Biochemist: The target is small ribosomal subunit protein bS20, from Bacteria candidate phyla.

Target sequence: MPLLKSAKKALRQSVRRRTRNLTRKKAVRDVRIEIRKLVSQGKKKEAEALLPKAYKAFDKAAKRGVIKQNTAARLKSRLTKSLRTTK

Starting binder: SKEELEEIAEEVAKIYRKVKRIARKIFRKIMKKVRPLIFYRGEEEGLSEEEAEEDYESIYSIGESALDLALLKIFLAILDEIEEAKEALD

This is the structural model for those sequences.
Amino acid sequence: MPLLKSAKKALRQSVRRRTRNLTRKKAVRDVRIEIRKLVSQGKKKEAEALLPKAYKAFDKAAKRGVIKQNTAARLKSRLTKSLRTTK
Amino acid sequence: SKEELEEIAEEVAKIYRKVKRIARKIFRKIMKKVRPLIFYRGEEEGLSEEEAEEDYESIYSIGESALDLALLKIFLAILDEIEEAKEALD
């Protein structure tokens, strides 16, 4: 009985964690696609305005372990450089 | 007896934890082989190295959580059968 109840609780927690992590993955992908689309349309200033949203998405994904902290830092650095060096 | 069934449930829990550990090690080996395929696909799509790394790491974490969930469902199914067997002794 106690072992079964503990296992059922772990299942609910695992499902909730998986759902949260899929949401974080989607947020990262969506903001990357949105920025790429704006850049392809020549709207670099609008793409730069999304950098805070992108940073937040990368950091939340790293906090949840969807990506590593170093990967989030490198993504932020590369994205910022790509938007500002190509004028 | 109910006591024997509880002891079996505890042994199943020990085996489940061992299986989970082994399954994660095998998953890691598989993902090491998958990594170059994900990066090759990223190059074909024009992704930066950082974007390909993000793709790999997110696939890894989502896949590992799917493995963990699948194993937990199997463990629960076995525990449910043990509980039914205990109730049959009433």

Structural biologist: Every structure and change in binding here is predicted, not measured.

Biochemist: Asp80, in the binder's second helix, grazes the target's Leu4 and Lys8. Is the Asp80Glu variant a stronger or weaker binder than the starting sequence?

Structural biologist: Weaker, by prediction, so the start remains the parent sequence. The variant has no reliable placement on the target, and such faint original contacts don't explain why.

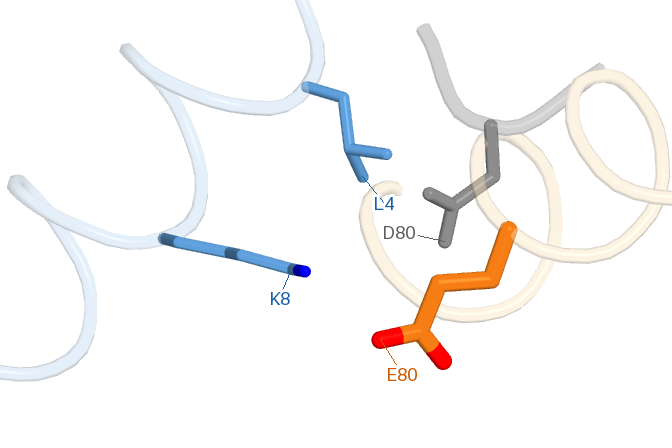
Asp80Glu beside target Leu4 and Lys8, with the old side chain gray, the new one orange and target residues blue. Here and below, any dashes link polar atoms that lie close in one sampled model; the description keeps to bonds found in a majority of the models.

Biochemist: Glu6, in the binder's first helix, just brushes target Met1. How does Glu6Gln look for binding?

Structural biologist: Poor: predicted binding deteriorates sharply, and the pose becomes uncertain. Glutamine keeps the size but drops the negative charge, which may matter against a target so rich in lysine and arginine.

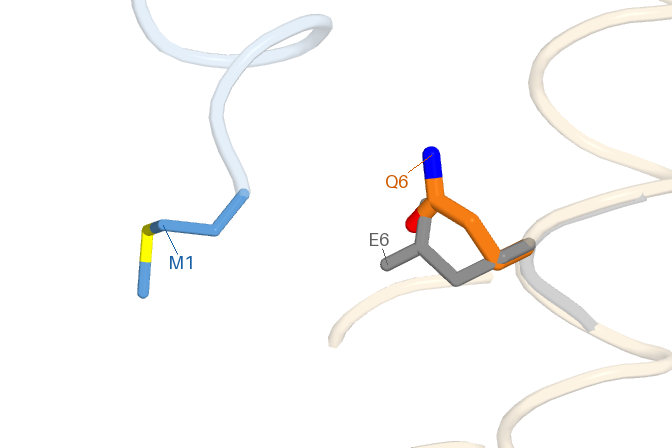
Glu6Gln near target Met1, overlaid on the parent's pose.

Biochemist: At that same light contact with Met1, will Glu6Ser let the binder engage the target more strongly?

Structural biologist: No, far less strongly in the model, with no dependable pose. Serine is much shorter than glutamine, so the lost charge is a plausible common cause.

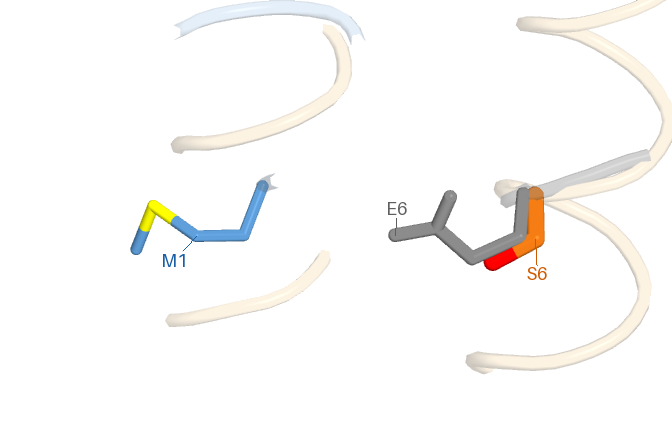
Glu6Ser near target Met1, overlaid on the parent's pose.

Biochemist: Binder Glu6 and Asp80 skim the target's Met1, Leu4 and Lys8. Do Glu6Leu and Asp80Phe together weaken or strengthen the grip?

Structural biologist: They weaken the predicted grip greatly, and no convincing complex emerges. Two acids become hydrophobic at once, possibly reducing attraction to the basic target, but their effects can't be separated.

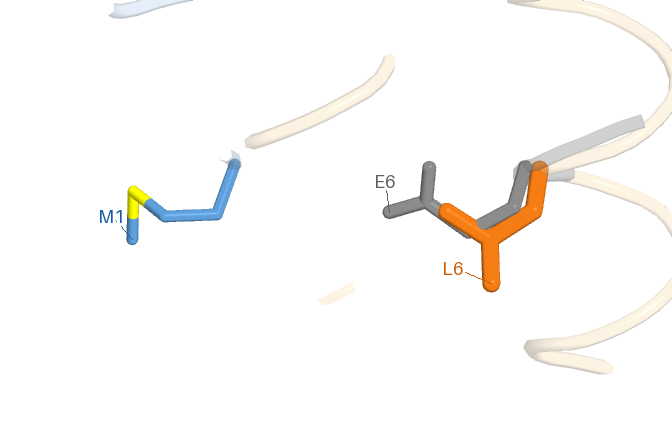
Glu6Leu near target Met1, overlaid on the parent's pose.

Biochemist: Binder Leu79, in the second helix, rests against target Leu3 and Leu4. True or false: Leu79Tyr would favor binding.

Structural biologist: False; it is predicted to disfavor binding heavily, leaving the pose unresolved. A broad ring with a hydroxyl probably fits poorly where leucines meet.

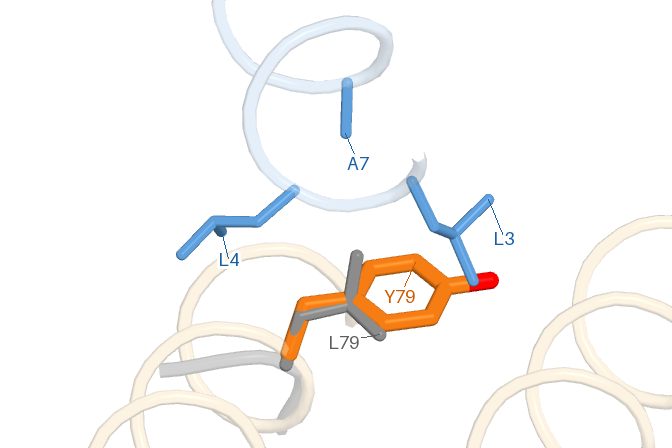
Leu79Tyr by target Leu3, Leu4 and Ala7, overlaid on the parent's pose.

Biochemist: In that helix, Glu54 lies against target Val28, Ile67 and Leu75 and forms a salt bridge with Arg32, while binder Glu83 contacts target Leu4. Is it correct that Glu54Asp with Glu83Gly outperforms the parent sequence?

Structural biologist: Incorrect; it is predicted to underperform badly, with no trustworthy pose. Aspartate may not reach its partners, and glycine removes a side chain and can loosen a helix. Either could be responsible.

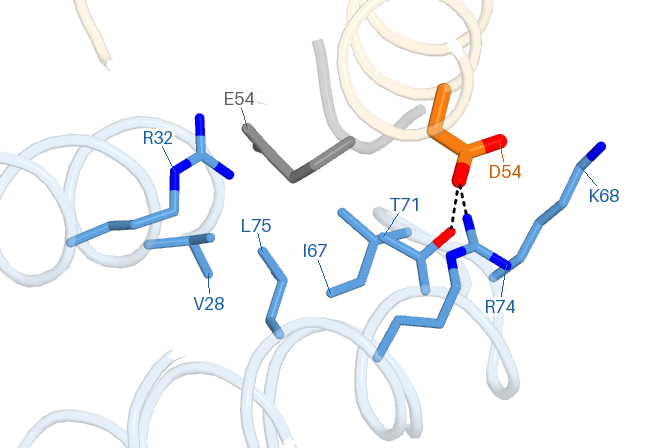
Glu54Asp among target Val28, Arg32, Ile67 and Leu75.

Biochemist: Glu57, also in the second helix, nestles against target Ile67, Lys68 and Thr71, hydrogen bonding to Thr71 and the backbone of Lys68. Is Glu57Leu stronger or weaker?

Structural biologist: Much weaker, as modelled, and its position on the target is unclear. A leucine side chain can make neither hydrogen bond, which likely removes an anchor where the target's loop enters a helix.

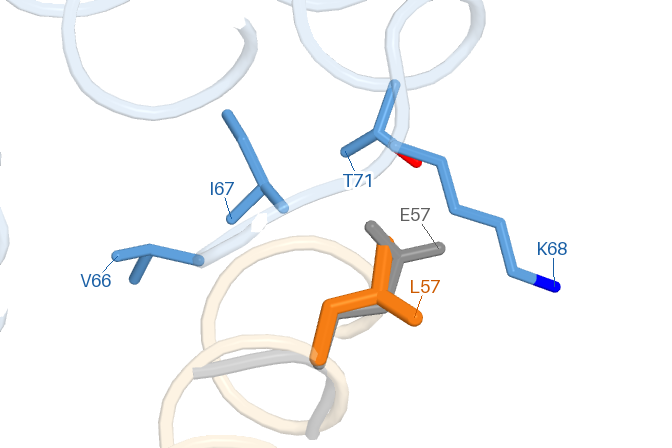
Glu57Leu by target Ile67, Lys68 and Thr71, overlaid on the parent's pose.

Biochemist: Binder Ser65, midway along the second helix, makes glancing contact with target Arg18. How does Ser65Tyr look?

Structural biologist: Poor, with a steep fall in predicted binding and no settled pose. The bulky ring may crowd the facing target helix.

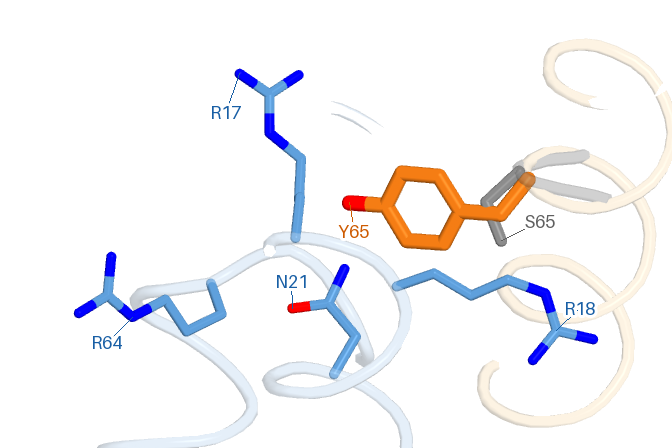
Ser65Tyr near target Arg17, Arg18 and Asn21, overlaid on the parent's pose.

Biochemist: Ala9, in the binder's first helix, hardly reaches target Leu3. Will Ala9Met give stronger engagement?

Structural biologist: No, the computed engagement is far weaker, and the binder finds no clear placement. Perhaps methionine lacks room, though that marginal contact offers little evidence.

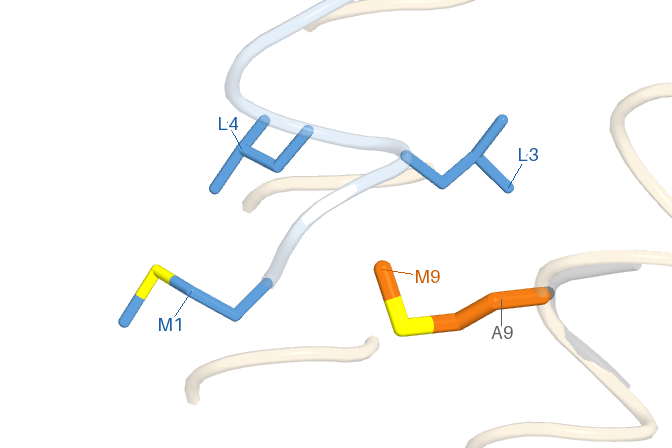
Ala9Met near target Met1, Leu3 and Leu4, overlaid on the parent's pose.

Biochemist: Back to binder Glu57 and its hydrogen bonds to target Lys68 and Thr71. Does Glu57Asp weaken or strengthen the grip?

Structural biologist: It weakens the modelled grip severely, and the pose is doubtful. The charge survives but the side chain is one carbon shorter, so reach seems to matter here.

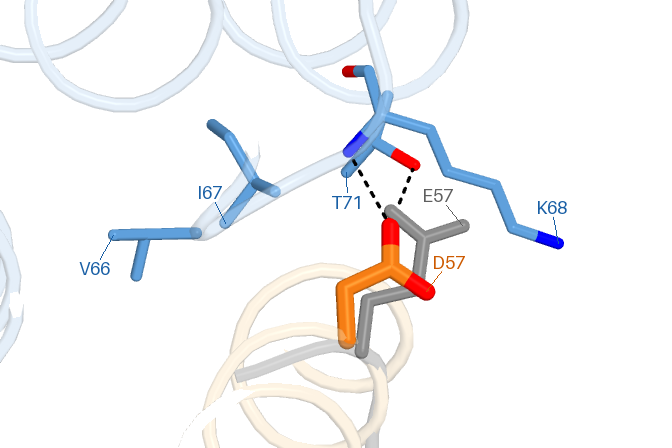
Glu57Asp beside target Ile67, Lys68 and Thr71.

Biochemist: Binder Glu51 forms salt bridges with target Arg32 and Arg36, and nearby Glu54 pairs with Arg32 beside a hydrophobic patch. True or false: Glu51Asp with Glu54Asp would favor binding.

Structural biologist: False; the pair strongly disfavors predicted binding and yields no credible pose. Shorter acids may fall short of the arginines. Both Glu54Asp variants fare badly, but neither isolates that edit.

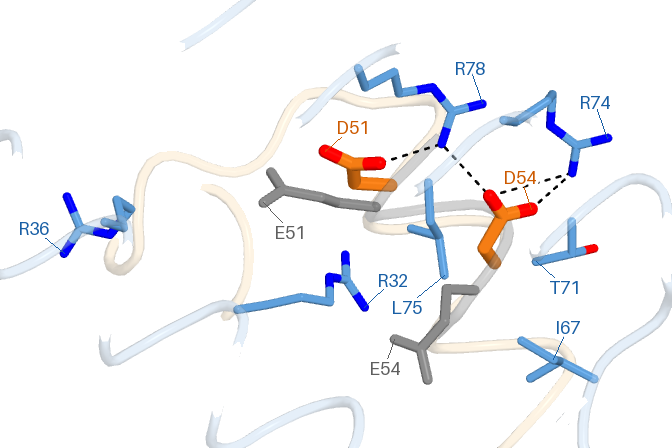
Glu51Asp and Glu54Asp near target Arg32, Arg36, Ile67 and Leu75.

Biochemist: Glu83, toward the end of the binder's second helix, leans on target Leu4. Is it correct that Glu83Gln outperforms the parent sequence?

Structural biologist: Correct; it is predicted to bind better and becomes the parent sequence. Gln83 keeps the Leu4 contact and adds target Met1. A neutral side chain of the same length probably sits more comfortably against these hydrophobic residues.

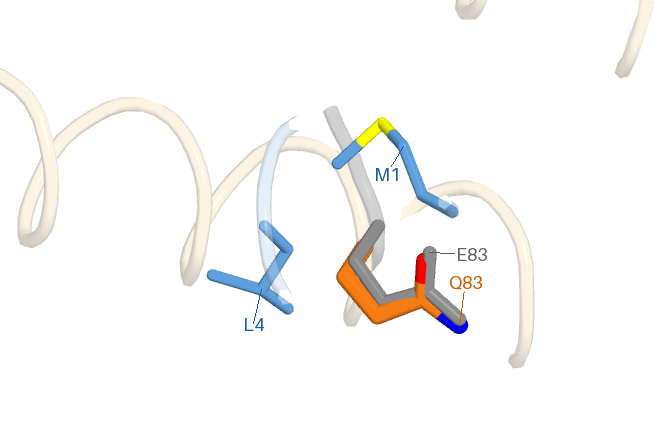
Glu83Gln beside target Met1 and Leu4.

Biochemist: In this parent, second-helix Phe75 lies on target Ala7, and binder Asp80 still grazes target Leu4 and Lys8. Is Phe75Tyr with Asp80Glu stronger or weaker?

Structural biologist: Stronger, by prediction, and both edits join Gln83 in the parent sequence. Tyr75 and Glu80 touch the same residues as before, so the contacts don't explain the gain. Asp80Glu alone scored worse, but in a different parent, and Phe75Tyr is untested alone, so neither can take the credit.

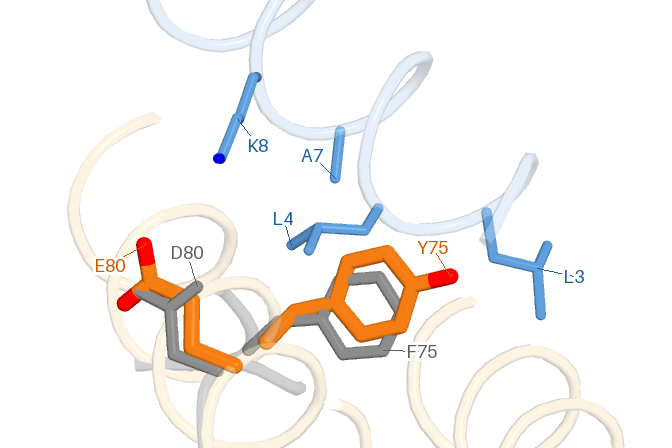
Phe75Tyr and Asp80Glu near target Leu3, Leu4, Ala7 and Lys8.

Biochemist: Binder Glu57 still hydrogen bonds to target Lys68 and Thr71. How does Glu57Trp look?

Structural biologist: Poor; computed binding drops a long way. Trp57 has no lasting contact with the target. Binder Ile62 picks up target Lys25, but binder Glu50, Glu53 and Glu54 lose their packing against Leu75, Thr71 and Val28, respectively. Losing the anchor seems to unsettle its neighbors.

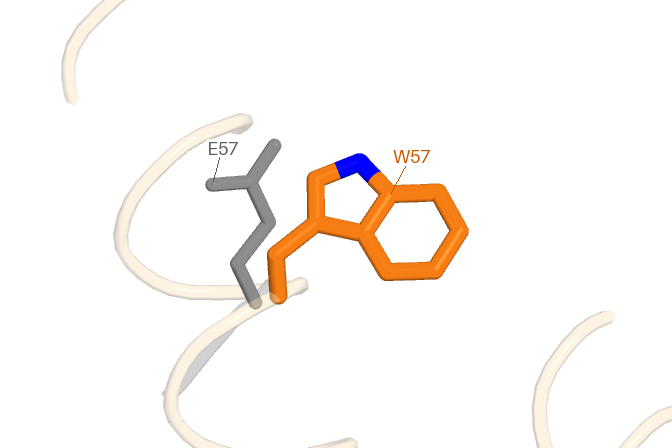
Glu57Trp, with the parent laid onto the new pose and no target residue near enough to draw.

Biochemist: In the second helix, Glu50 forms salt bridges with target Arg74 and Arg78 and touches Leu75. Binder Ser61 touches target Val66 and hydrogen bonds to its backbone. Will Glu50Gln with Ser61Lys engage more strongly?

Structural biologist: No, much less strongly in the prediction. Gln50 contacts only Arg74, with a hydrogen bond in place of the salt bridges, and Lys61 bonds to the backbone of target Gly65 instead. Binder Glu54 also loses its bridge to Arg32. Both edits make the binder more positive, which probably suits this target poorly, though their shares are unknown.

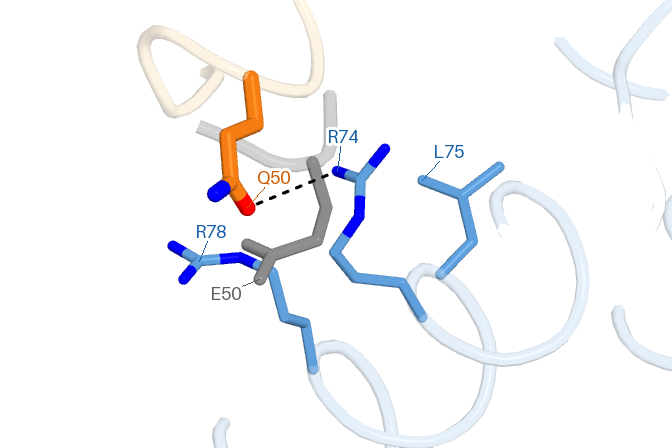
Glu50Gln beside target Arg74, Leu75 and Arg78.

Biochemist: Ala13, in the binder's first helix, sits against target Leu3, and Glu57 holds target Lys68 and Thr71. Do Ala13Val and Glu57Leu weaken or strengthen the grip?

Structural biologist: They weaken it substantially, as computed. Neither new side chain keeps a stable target contact, and binder Arg41 comes close to target Arg29, a like charge. Glu57Leu was already very damaging alone in the starting sequence, so this says little about valine.

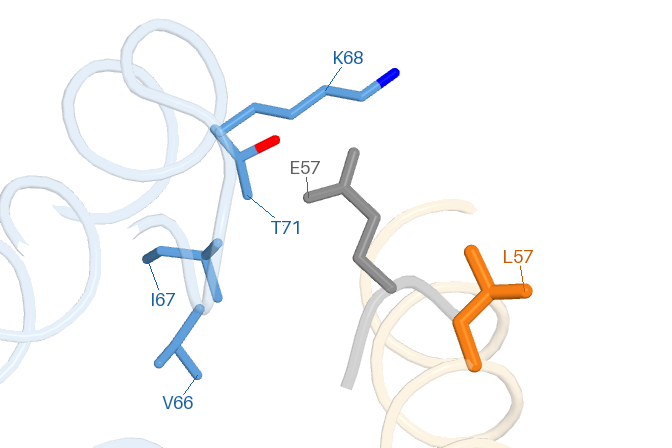
Glu57Leu near target Val66, Ile67, Lys68 and Thr71.

Biochemist: In the current parent, binder Ser65 hydrogen bonds to target Arg18. True or false: Ser65Asp would favor binding.

Structural biologist: True, according to the prediction, and Asp65 enters the parent sequence. It trades that bond for a salt bridge with target Arg17 and a hydrogen bond to Asn21. Binder Ser61 also gains a bond to the backbone of target Gly65, and binder Ile62 reaches Lys25. An acid apparently complements this basic, polar stretch in a way tyrosine cannot.

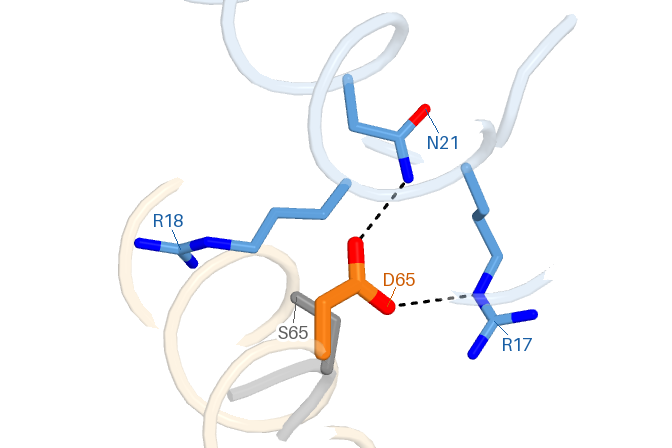
Ser65Asp beside target Arg17, Arg18 and Asn21.

Biochemist: With binder Asp65 now holding target Arg17 and Asn21, is it correct that Asp65Glu outperforms the parent sequence?

Structural biologist: Incorrect; predicted binding is about on par, so Asp65 stays. Glu65 keeps both interactions and packs against both partners. Binder Lys73 gains target Leu11, while the recent Ser61 and Ile62 gains disappear. Charge seems to count for more than exact length here.

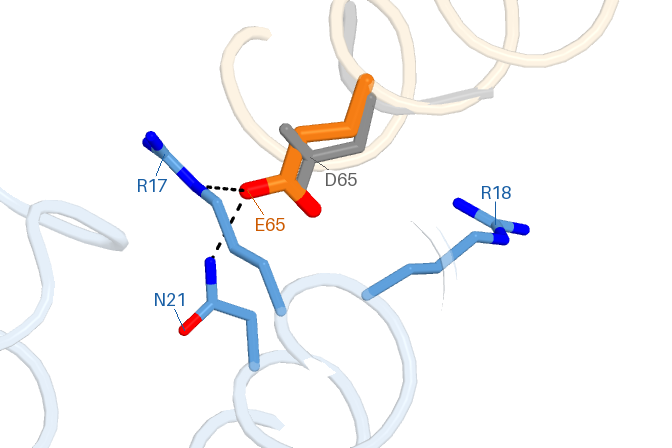
Asp65Glu beside target Arg17, Arg18 and Asn21.

Biochemist: Glu45, in the binder's first helix, has a backbone hydrogen bond with target Arg36, and Glu57 has its bonds to Lys68 and Thr71. Is Glu45Trp with Glu57Gln stronger or weaker?

Structural biologist: Far weaker in the model, so the parent sequence stands. Trp45 lies against Arg36, Gln57 holds no consistent contact, and binder Glu50 loses its packing on target Leu75 and Arg78. That fits a need for glutamate's charge at position 57, although the tryptophan may contribute.

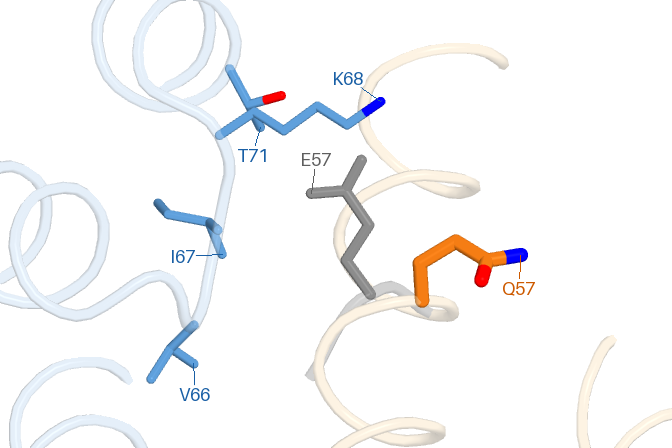
Glu57Gln near target Val66, Ile67, Lys68 and Thr71.

Biochemist: Which design comes out best overall?

Structural biologist: The one carrying Ser65Asp, Phe75Tyr, Asp80Glu and Glu83Gln. It is predicted to bind far better than the start, with a confidently modelled interface.

Final sequence: SKEELEEIAEEVAKIYRKVKRIARKIFRKIMKKVRPLIFYRGEEEGLSEEEAEEDYESIYSIGEDALDLALLKIYLAILEEIQEAKEALD

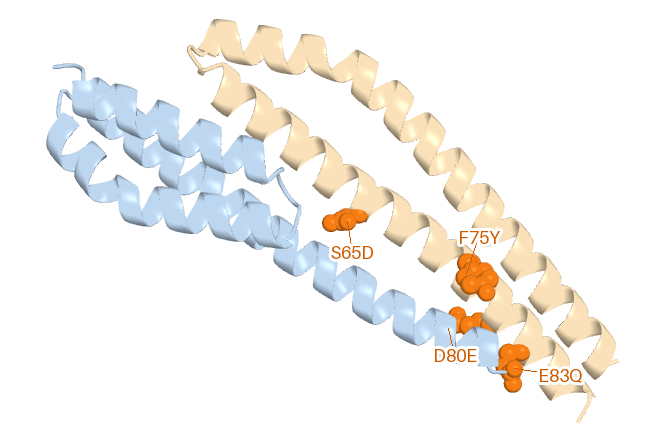
The final complex, with the target pale blue, the binder pale orange and side chains that differ from the start as orange spheres.

Biochemist: What does this target want from a binder?

Structural biologist: The predictions favor a long helix that is acidic along one stretch and hydrophobic along the next. Binder Glu50 pairs with target Arg74 and Arg78, and binder Glu51, Glu54 and Asp55 gather around target Arg32. The clearest requirement is glutamate at binder position 57, bonding to target Thr71 and the Lys68 backbone, since every variant replacing it fares much worse. Binder Ser61 holds the backbone of the target's loop, and position 65 favors either acid, facing target Arg17 and Asn21.

Further along, binder Leu72, Tyr75, Leu76 and Leu79 cover the target's first helix between Leu3 and Leu11, and neutral Gln83 suits target Met1 and Leu4. In the binder's first helix, the predictions favor keeping Glu6 despite its modest contact.

They argue against shortening or neutralizing the glutamates at binder positions 50 to 57, though only position 57 is tested by single edits. They also disfavor methionine at binder position 9 and tyrosine at 65 or 79.